An isoleucine, its hydrophobic side chain exposed on a helix among charged neighbours, marks this site on the bacterial nicotinamide-nucleotide amidohydrolase PncC. The binder is a nanobody. None of these designs has been made or assayed, so every structure and outcome is computed.

Target sequence: MFIKNNIKKILKKKYKIAIAESCTGGRICYELTKISGISKIFISGVIAYSNSSKIKILNVKKESLIKYGAVSKEVAIEMAKNILKITKSDYSISTTGISGPTGFSKKKPLGLVYIAISNKKITKVYKNIFKGSRINIQKKATEKSIELLVKNF

Starting nanobody: QVQLAESGGGLVQAGGSLRLSCAASGRLSSLDVLGWFRQAPGKERDFVAGIDTEDGSTYYADSVKGRFTITRDNYKNTLYLQMDSLKPEDTAVYYCKGLDFDGHLSDESEVWGQGTLVTVSS

Computed backbone of the complex, before any changes:
Amino acid sequence: MFIKNNIKKILKKKYKIAIAESCTGGRICYELTKISGISKIFISGVIAYSNSSKIKILNVKKESLIKYGAVSKEVAIEMAKNILKITKSDYSISTTGISGPTGFSKKKPLGLVYIAISNKKITKVYKNIFKGSRINIQKKATEKSIELLVKNF
Amino acid sequence: QVQLAESGGGLVQAGGSLRLSCAASGRLSSLDVLGWFRQAPGKERDFVAGIDTEDGSTYYADSVKGRFTITRDNYKNTLYLQMDSLKPEDTAVYYCKGLDFDGHLSDESEVWGQGTLVTVSS
């Protein structure tokens, strides 16, 4: 209900959007496609789950992956900018993060998710640390992503 | 699962050289990119150098360009960092890192060593 109402606000605007997901696993795209009429604004979603898919599909730089890791503001920015270019959309959103239960470190804790939003002029990146199970982290990251998308329309 | 262990750290005078080694318990070729990081006391871990295991491309932090050389020996299954013209600012714990491009990103595909201390005295 909350997500549906937020998405309906953006349907009235004719901006095209594209989504680049990693840790959220397609949940953002799923929530968008539940809404009747979404095809007016939603162009494409890509799930770039592995490093190789980030490189091959989203043109993420290998240098960025070794320097910063896949869960980083730098890679989130590249994912958002590159899906924007590939799809020729007006806005894009990307997610990369650690939904667990493993894969975290002192510097990159469990629940760390970077969300980037891009248009032709500016890219904003948001660092979040969500709590809960793997599924809860994924759900919270999805809700936050849609909230940020609406806020930045 | 690959495990990494660094060696070759020690005390050296400014202007001197050291060679760090990073040995793997599994095949280094199973990791797509290898690298060195360092952490000075009270500071965050910073990138030093990296190498792509497929095409051999190398990457360097600006602060070490021209002084440090990253290499890999597939037969010895070892990553090296040759450090020349060392400065006191190079004093840090040096860590070896591997990244598996085919691993699960949300579950992290990074592998780290435990570190080796390099101290450069003036």
């Amino acid at each position: 209900m909350f997500i549906k109402n937020n998405i309906k606000k953006i349907l009235k605007k004719k901006y095209k959007i594209a989504i680049a997901e990693s840790c959220t696993g397609g949940r953002i795209c799923y929530e968008l496609t539940k809404i009747s009429g979404i095809s007016k604004i939603f162009i494409s979603g890509v799930i770039a789950y592995s490093n190789s898919s980030k490189i091959k599909i989203l043109n993420v730089k290998k240098e960025s992956l070794i320097k910063y890791g896949a869960v980083s503001k730098e890679v989130a920015i590249e994912m958002a900018k590159n899906i924007l270019k590939i799809t020729k959309s007006d806005y894009s959103i990307s997610t990369t993060g650690i939904s667990g239960p493993t894969g975290f470190s002192k510097k990159k804790p469990l629940g760390l998710v970077y969300i980037a939003i891009s248009n032709k002029k500016i890219t904003k990146v948001y660092k979040n640390i969500f709590k809960g199970s793997r599924i809860n982290i994924q759900k919270k990251a999805t809700e936050k992503s849609i909230e940020l998308l609406v806020k930045n329309f | 699962q690959v495990q990494l262990a660094e060696s070759g750290g020690g005390l050296v005078q400014a202007g001197g050289s050291l060679r760090l080694s990073c040995a793997a318990s599994g095949r280094l070729s199973s990791l797509d990119v290898l690298g060195w990081f360092r952490q000075a006391p009270g500071k965050e871990r910073d990138f030093v150098a990296g190498i792509d295991t497929e095409d051999g491309s190398t990457y360097y932090a600006d602060s070490v360009k021209g002084r440090f050389t990253i290499t890999r020996d597939n037969y010895k299954n070892t990553l090296y960092l040759q450090m020349d013209s060392l400065k006191p600012e190079d004093t840090a714990v040096y860590y070896c890192k591997g990244l598996d491009f085919d691993g699960h990103l949300s579950d992290e595909s990074e592998v780290w060593g435990q570190g080796t201390l390099v101290t450069v005295s003036s």

Numbering runs sequentially along each chain, without an antibody scheme. Each mutant derives from the working design, the best so far.

What happens with p.Leu99Gly, p.Asp107Gly and p.Glu108Pro, all in CDR3? Leu99 rests against target Leu65 and Ile66, Asp107 grazes the target loop around Thr102, and Glu108 meets target Ile98 and Gly103.

Result: The mutant ranks far lower and is set aside. It has no reliable placement on the target, perhaps because glycines and proline together remove contacts and reshape the loop.

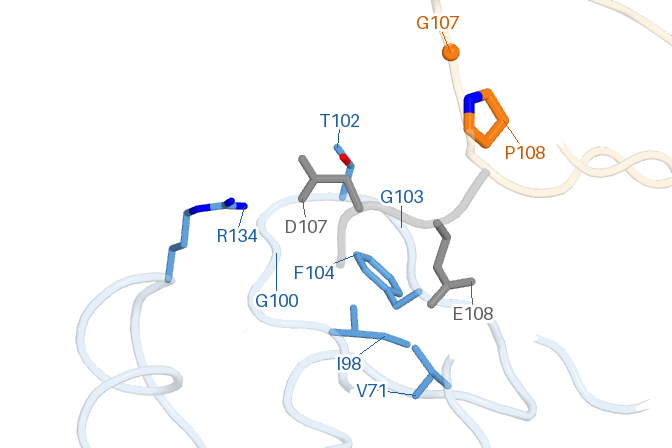
Substitutions p.Asp107Gly and p.Glu108Pro, old side chains gray and new orange, with target Ile98, Thr102 and Gly103 in blue. Only one of the repeated predictions is pictured each time, with dashes for its possible hydrogen bonds; a bond that most other predictions lack is treated as absent in the text.

How do p.Tyr59Gly, p.Phe101Tyr and p.Asp107Gln fare? Tyr59 in CDR2 contacts target Glu63, and Asp107 is peripheral. Phe101 in CDR3 pairs its backbone with target Asn51 and Ser52 and lies against Ile55, Lys62 and Leu65.

Result: They are predicted to diminish binding greatly and are dropped. No dependable complex emerges, so contacts cannot identify the cause.

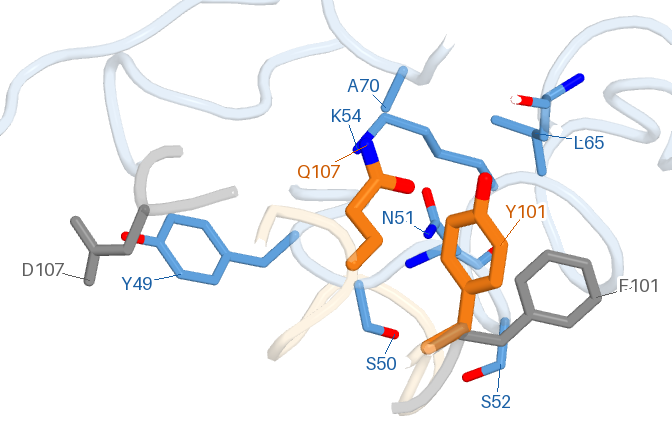
Substitutions p.Phe101Tyr and p.Asp107Gln, with target Asn51, Ser52 and Leu65.

What does p.Asp107Glu do alone? The aspartate only brushes target Gly100, Thr102 and Gly103.

Result: This mutant ranks higher and becomes the working design. Glu107 reaches target Lys108, and binder Glu108 gains a hydrogen bond to target Thr102, although some framework packing is lost. The extra methylene probably brings the negative charge nearer the lysine.

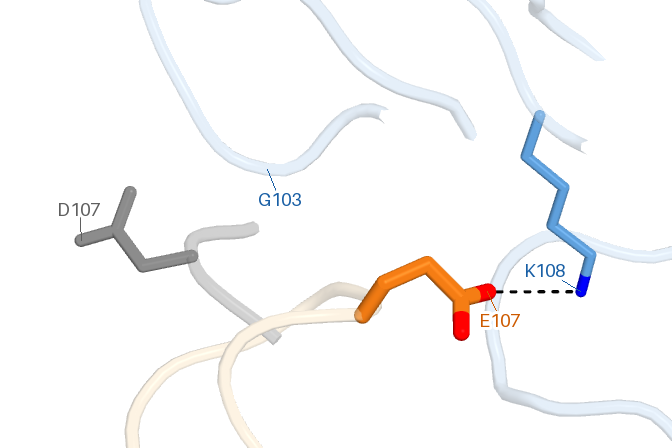
Substitution p.Asp107Glu, with target Gly103 and Lys108.

What follows from p.Tyr59Asp, p.Leu105Ile and p.Ser106Gly? Tyr59 leans on target Glu63, while the two CDR3 residues have no lasting contact in this design.

Result: The mutant is expected to be a much weaker binder and is discarded. Its position is unresolved, though aspartate might repel target Glu63 and glycine might loosen CDR3.

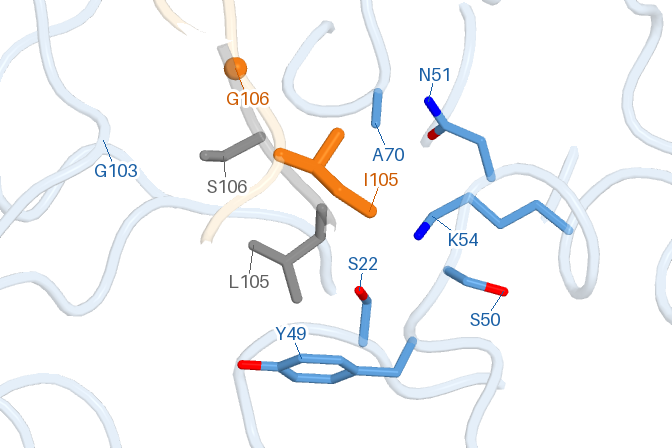
Substitutions p.Leu105Ile and p.Ser106Gly, with target Tyr49, Ser50 and Ala70.

What about p.Phe101Val, p.His104Pro and p.Leu105Arg in CDR3? Phe101 touches target Asn51, Ser52, Ile55 and Lys62, His104 touches target Tyr49, and Leu105 lacks a regular partner.

Result: The trio is predicted to boost binding and is carried forward. Val101 fits against target Asn51, Ser52 and Ile55, pairing backbones with Ser52. Pro104 gives up target Tyr49, but Arg105 packs there and hydrogen-bonds to its backbone. Binder Val33 also gains target Lys62. Arginine's long reach may help, though no substitution is isolated.

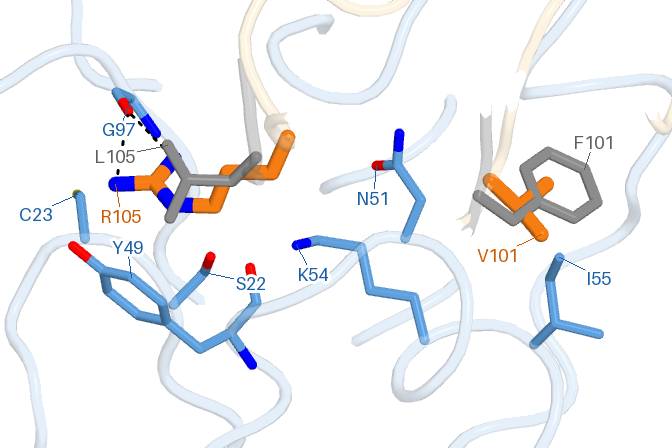
Substitutions p.Phe101Val and p.Leu105Arg, with target Tyr49, Asn51 and Ile55.

How does CDR3 respond to p.Gly98Ala, p.Leu99Tyr and p.Arg105Lys? Gly98 skims target Ile66, Leu99 contacts target Leu65 and Ile66, and Arg105 engages target Tyr49 and Ser50.

Result: This mutant ranks far lower, and the working design stands. Tyr99 trades hydrophobic packing for hydrogen bonds to target Asn51 and the Leu65 backbone. Lys105 touches target Tyr49 without arginine's hydrogen bond, and Ala98 has no stable contact. The new polar bonds may not repay these losses.

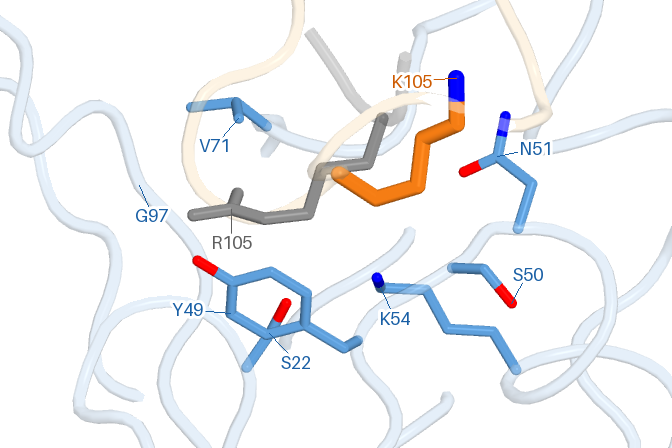
Substitution p.Arg105Lys, with target Tyr49 and Ser50.

What if p.Leu99Tyr comes with p.Leu34Met and p.Arg105Asn? Leu34 in CDR1 hardly reaches target Ile66, Leu99 sits on target Leu65 and Ile66, and Arg105 bonds to the backbone of target Tyr49.

Result: The set is predicted to diminish binding and is not kept. Met34 stays marginal, while Tyr99 preserves the packing and bonds to the backbone of target Leu65. Asn105 scarcely meets target Tyr49, suggesting it is too short to replace arginine.

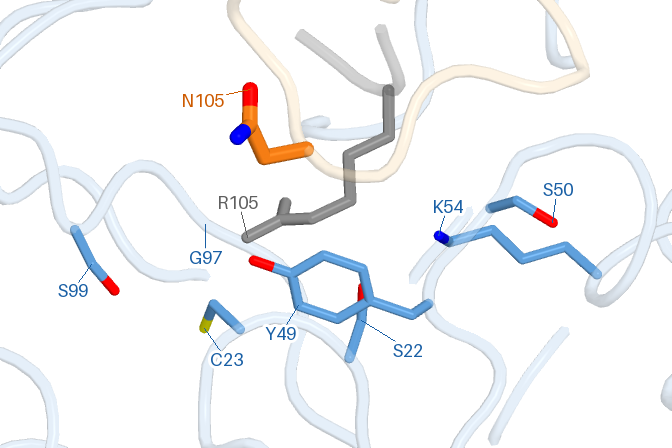
Substitution p.Arg105Asn, with target Tyr49 and Ser50.

Where do p.Gly35Ile, p.Tyr59Arg and p.Asp102Glu lead? Gly35 in CDR1 grazes target Ile66, Tyr59 contacts target Glu63, and Asp102 in CDR3 brushes target Ser52.

Result: A much weaker binder is expected, so none is retained. No credible arrangement is found; isoleucine may crowd a space that suits glycine.

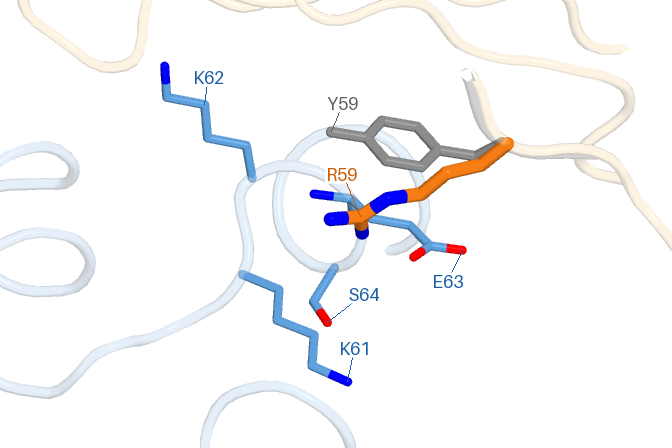
Substitution p.Tyr59Arg, with target Lys62 and Glu63.

What comes of p.Asp52Tyr, p.Lys97Phe and p.Gly98Ile? Asp52 in CDR2 forms a salt bridge with target Lys62. Lys97 in CDR3 hydrogen-bonds to the backbone of target Ile66, which Gly98 just touches.

Result: Ranking far lower, the mutant is abandoned. Its placement is uncertain, but tyrosine cannot supply the salt bridge, nor phenylalanine the side-chain hydrogen bond.

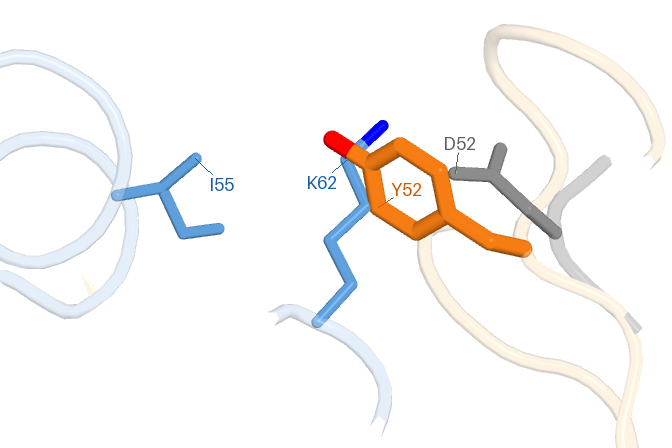
Substitution p.Asp52Tyr, with target Ile55 and Lys62.

How about p.Asp52Trp, p.Val101Ser and p.Glu107Tyr? Asp52 pairs with target Lys62, Val101 covers target Asn51, Ser52 and Ile55, and Glu107 now only skims target Val71 and Gly103.

Result: The mutant ranks lower and is passed over. The nanobody shifts, with Trp52 against target Asn51, Ile55, Lys62 and Leu65, and Tyr107 against target Tyr49. Ser101 disengages, so the aromatic contacts seem to displace a better arrangement.

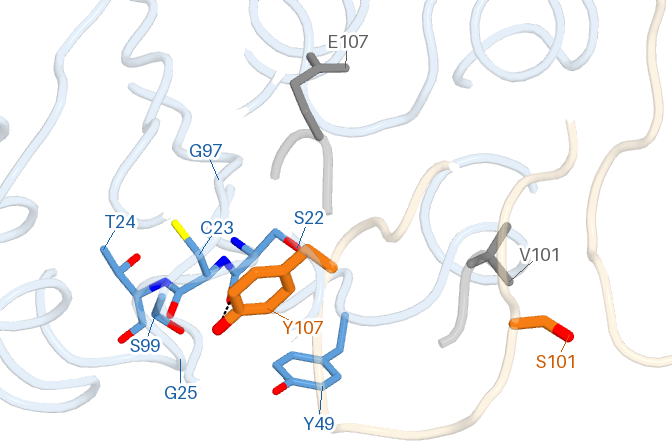
Substitutions p.Glu107Tyr and p.Val101Ser, with target Ser22, Cys23 and Tyr49.

What happens with p.Val33Leu, p.Thr53Asn and p.Asp102Tyr? Val33 in CDR1 contacts target Lys62 and Ile66, Thr53 in CDR2 has no consistent partner, and Asp102 grazes target Ser52.

Result: This mutant is expected to be a stronger binder and becomes the working design. Leu33 keeps the same partners and Asn53 stays free, while Tyr102 lies against target Ser52 and hydrogen-bonds to Lys56. Tyrosine's reach is a plausible reason, but the three effects cannot be separated.

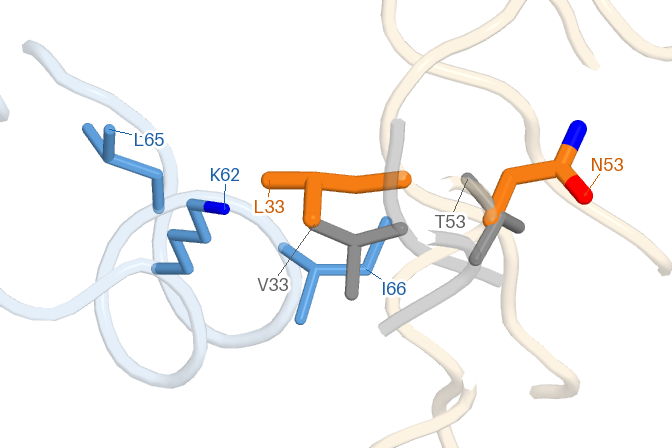
Substitutions p.Val33Leu and p.Thr53Asn, with target Lys62, Leu65 and Ile66.

What does p.Leu99Ile do alone? Leu99 currently rests on target Leu65.

Result: Predicted binding is about unchanged, and leucine stays. Ile99 only brushes target Asn51, Leu65 and Ile66, while binder Ser106 gains hydrogen bonds to target Lys54 and the Tyr49 and Asn51 backbones. These may offset the looser packing.

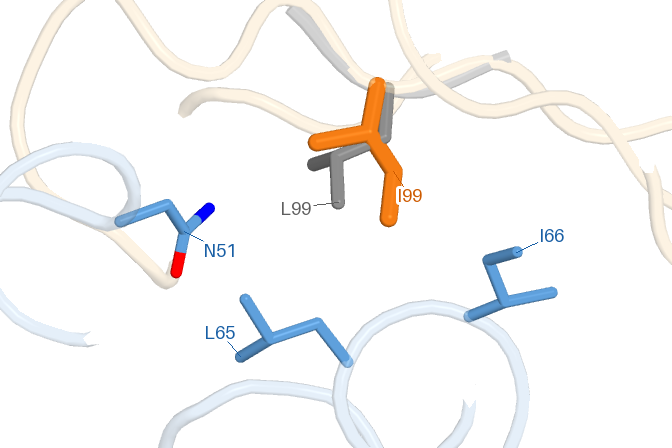
Substitution p.Leu99Ile, with target Asn51, Leu65 and Ile66.

And p.Leu34Ile alone? Leu34 makes only glancing contact with target Ile66.

Result: It is predicted to diminish binding and is not adopted. Ile34 touches the target just as lightly, so contacts do not explain the difference.

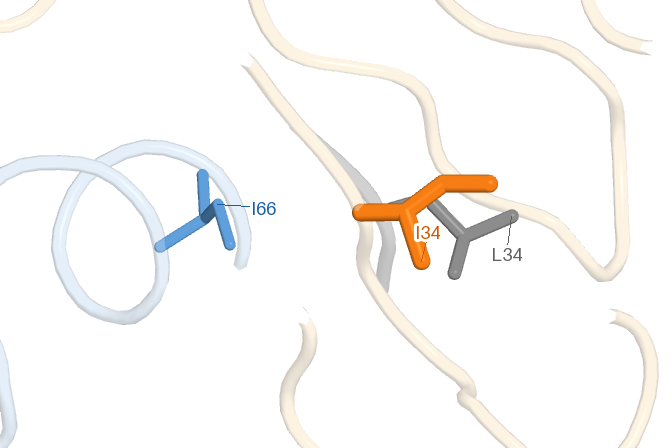
Substitution p.Leu34Ile, with target Ile66.

How do p.Leu34Pro, p.Gly35Val and p.Ser106Arg fare? Leu34 and Gly35 skim target Ile66, and Ser106 sits against target Ala70.

Result: The mutant ranks far lower and is rejected. None of the new residues holds a contact, and the nanobody moves, breaking the bond from Lys97 to the backbone of target Ile66. Proline and the added bulk may distort the binding face.

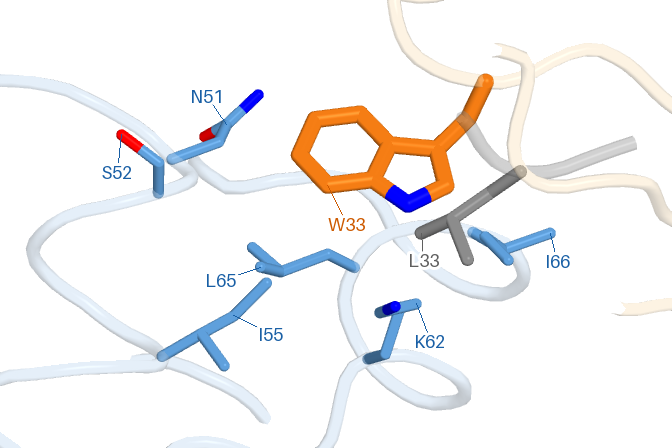
Substitution p.Leu33Trp, with target Ile55, Lys62 and Ile66.

That structural concern is separate from another question: what do p.Leu33Trp, p.Val101Asn and p.Glu108Ser do, in the mutant that comes between p.Leu34Ile and the p.Leu34Pro set? Leu33 contacts target Lys62 and Ile66, Val101 covers target Asn51, Ser52 and Ile55, and Glu108 hydrogen-bonds to target Thr102 and the Gly103 backbone.

Result: They are predicted to diminish binding sharply and are dropped. No trustworthy complex appears, possibly because several contact patches are disturbed at once.

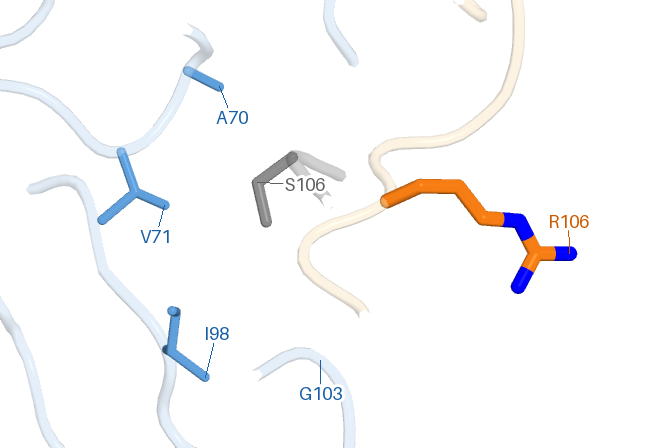
Substitution p.Ser106Arg, with target Ala70, Val71 and Gly103.

What follows from p.Asp52Trp, p.Ser106Leu and p.Glu107Gln? Asp52 and Glu107 form salt bridges with target Lys62 and Lys108 respectively, and Ser106 touches target Ala70.

Result: A much weaker binder is expected, and the working design remains. The new residues contact target Lys62, Ala70 and Gly103, but the salt bridges vanish. Neutral packing seems a poor replacement for charge pairing.

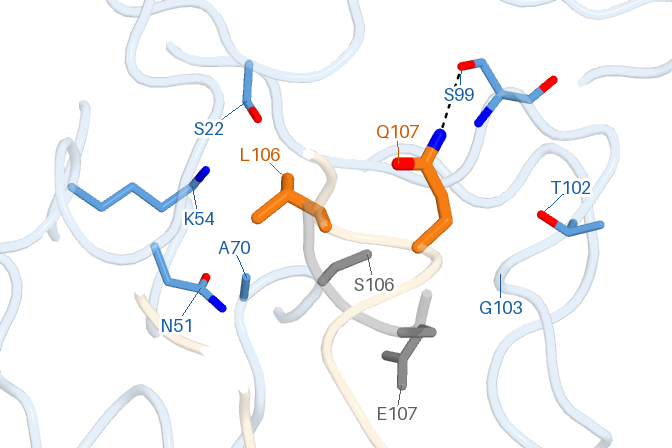
Substitutions p.Glu107Gln and p.Ser106Leu, with target Ala70, Thr102 and Gly103.

The best design overall carries p.Val33Leu, p.Thr53Asn, p.Phe101Val, p.Asp102Tyr, p.His104Pro, p.Leu105Arg and p.Asp107Glu. It ranks far higher than the start, with moderate confidence in its predicted interface.

Final nanobody: QVQLAESGGGLVQAGGSLRLSCAASGRLSSLDLLGWFRQAPGKERDFVAGIDNEDGSTYYADSVKGRFTITRDNYKNTLYLQMDSLKPEDTAVYYCKGLDVYGPRSEESEVWGQGTLVTVSS

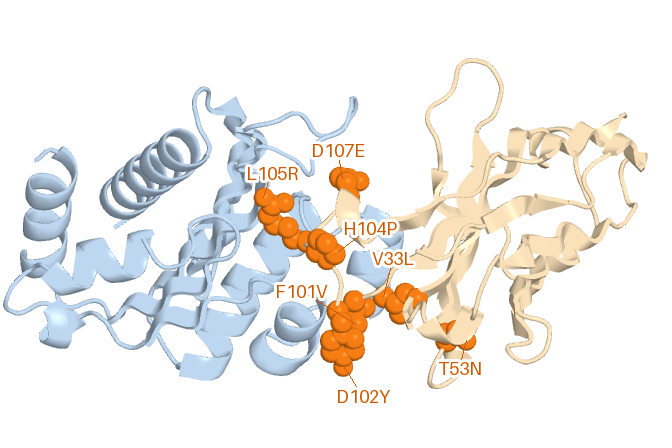
The whole final complex, target pale blue and binder pale orange, with substituted side chains as orange spheres.

What does this target want from a binder? The predictions favor aliphatic side chains at binder positions 33 and 99 against the helix bearing target Leu65 and Ile66, with binder Lys97 bonding to its backbone. Binder Phe37, Phe47 and Tyr59 add aromatic packing on target Lys67 and Glu63. Around this centre, binder Glu44, Asp52 and Glu107 offer acids to target Lys107, Lys62 and Lys108. Only p.Asp107Glu shows a predicted gain in isolation.

Elsewhere in CDR3, they favor nonpolar Val101 near target Ile55, Tyr102 reaching target Lys56, long Arg105 at target Tyr49, small Ser106 beside target Ala70, and Glu108 bonding to target Thr102. They disfavor aromatics at binder position 52, tyrosine at 99, polar residues at 101, enlarging Gly35 or Gly98, and replacing Tyr59 or Leu34. Except for p.Leu34Ile, these cautions rest on combined substitutions, so each is tentative.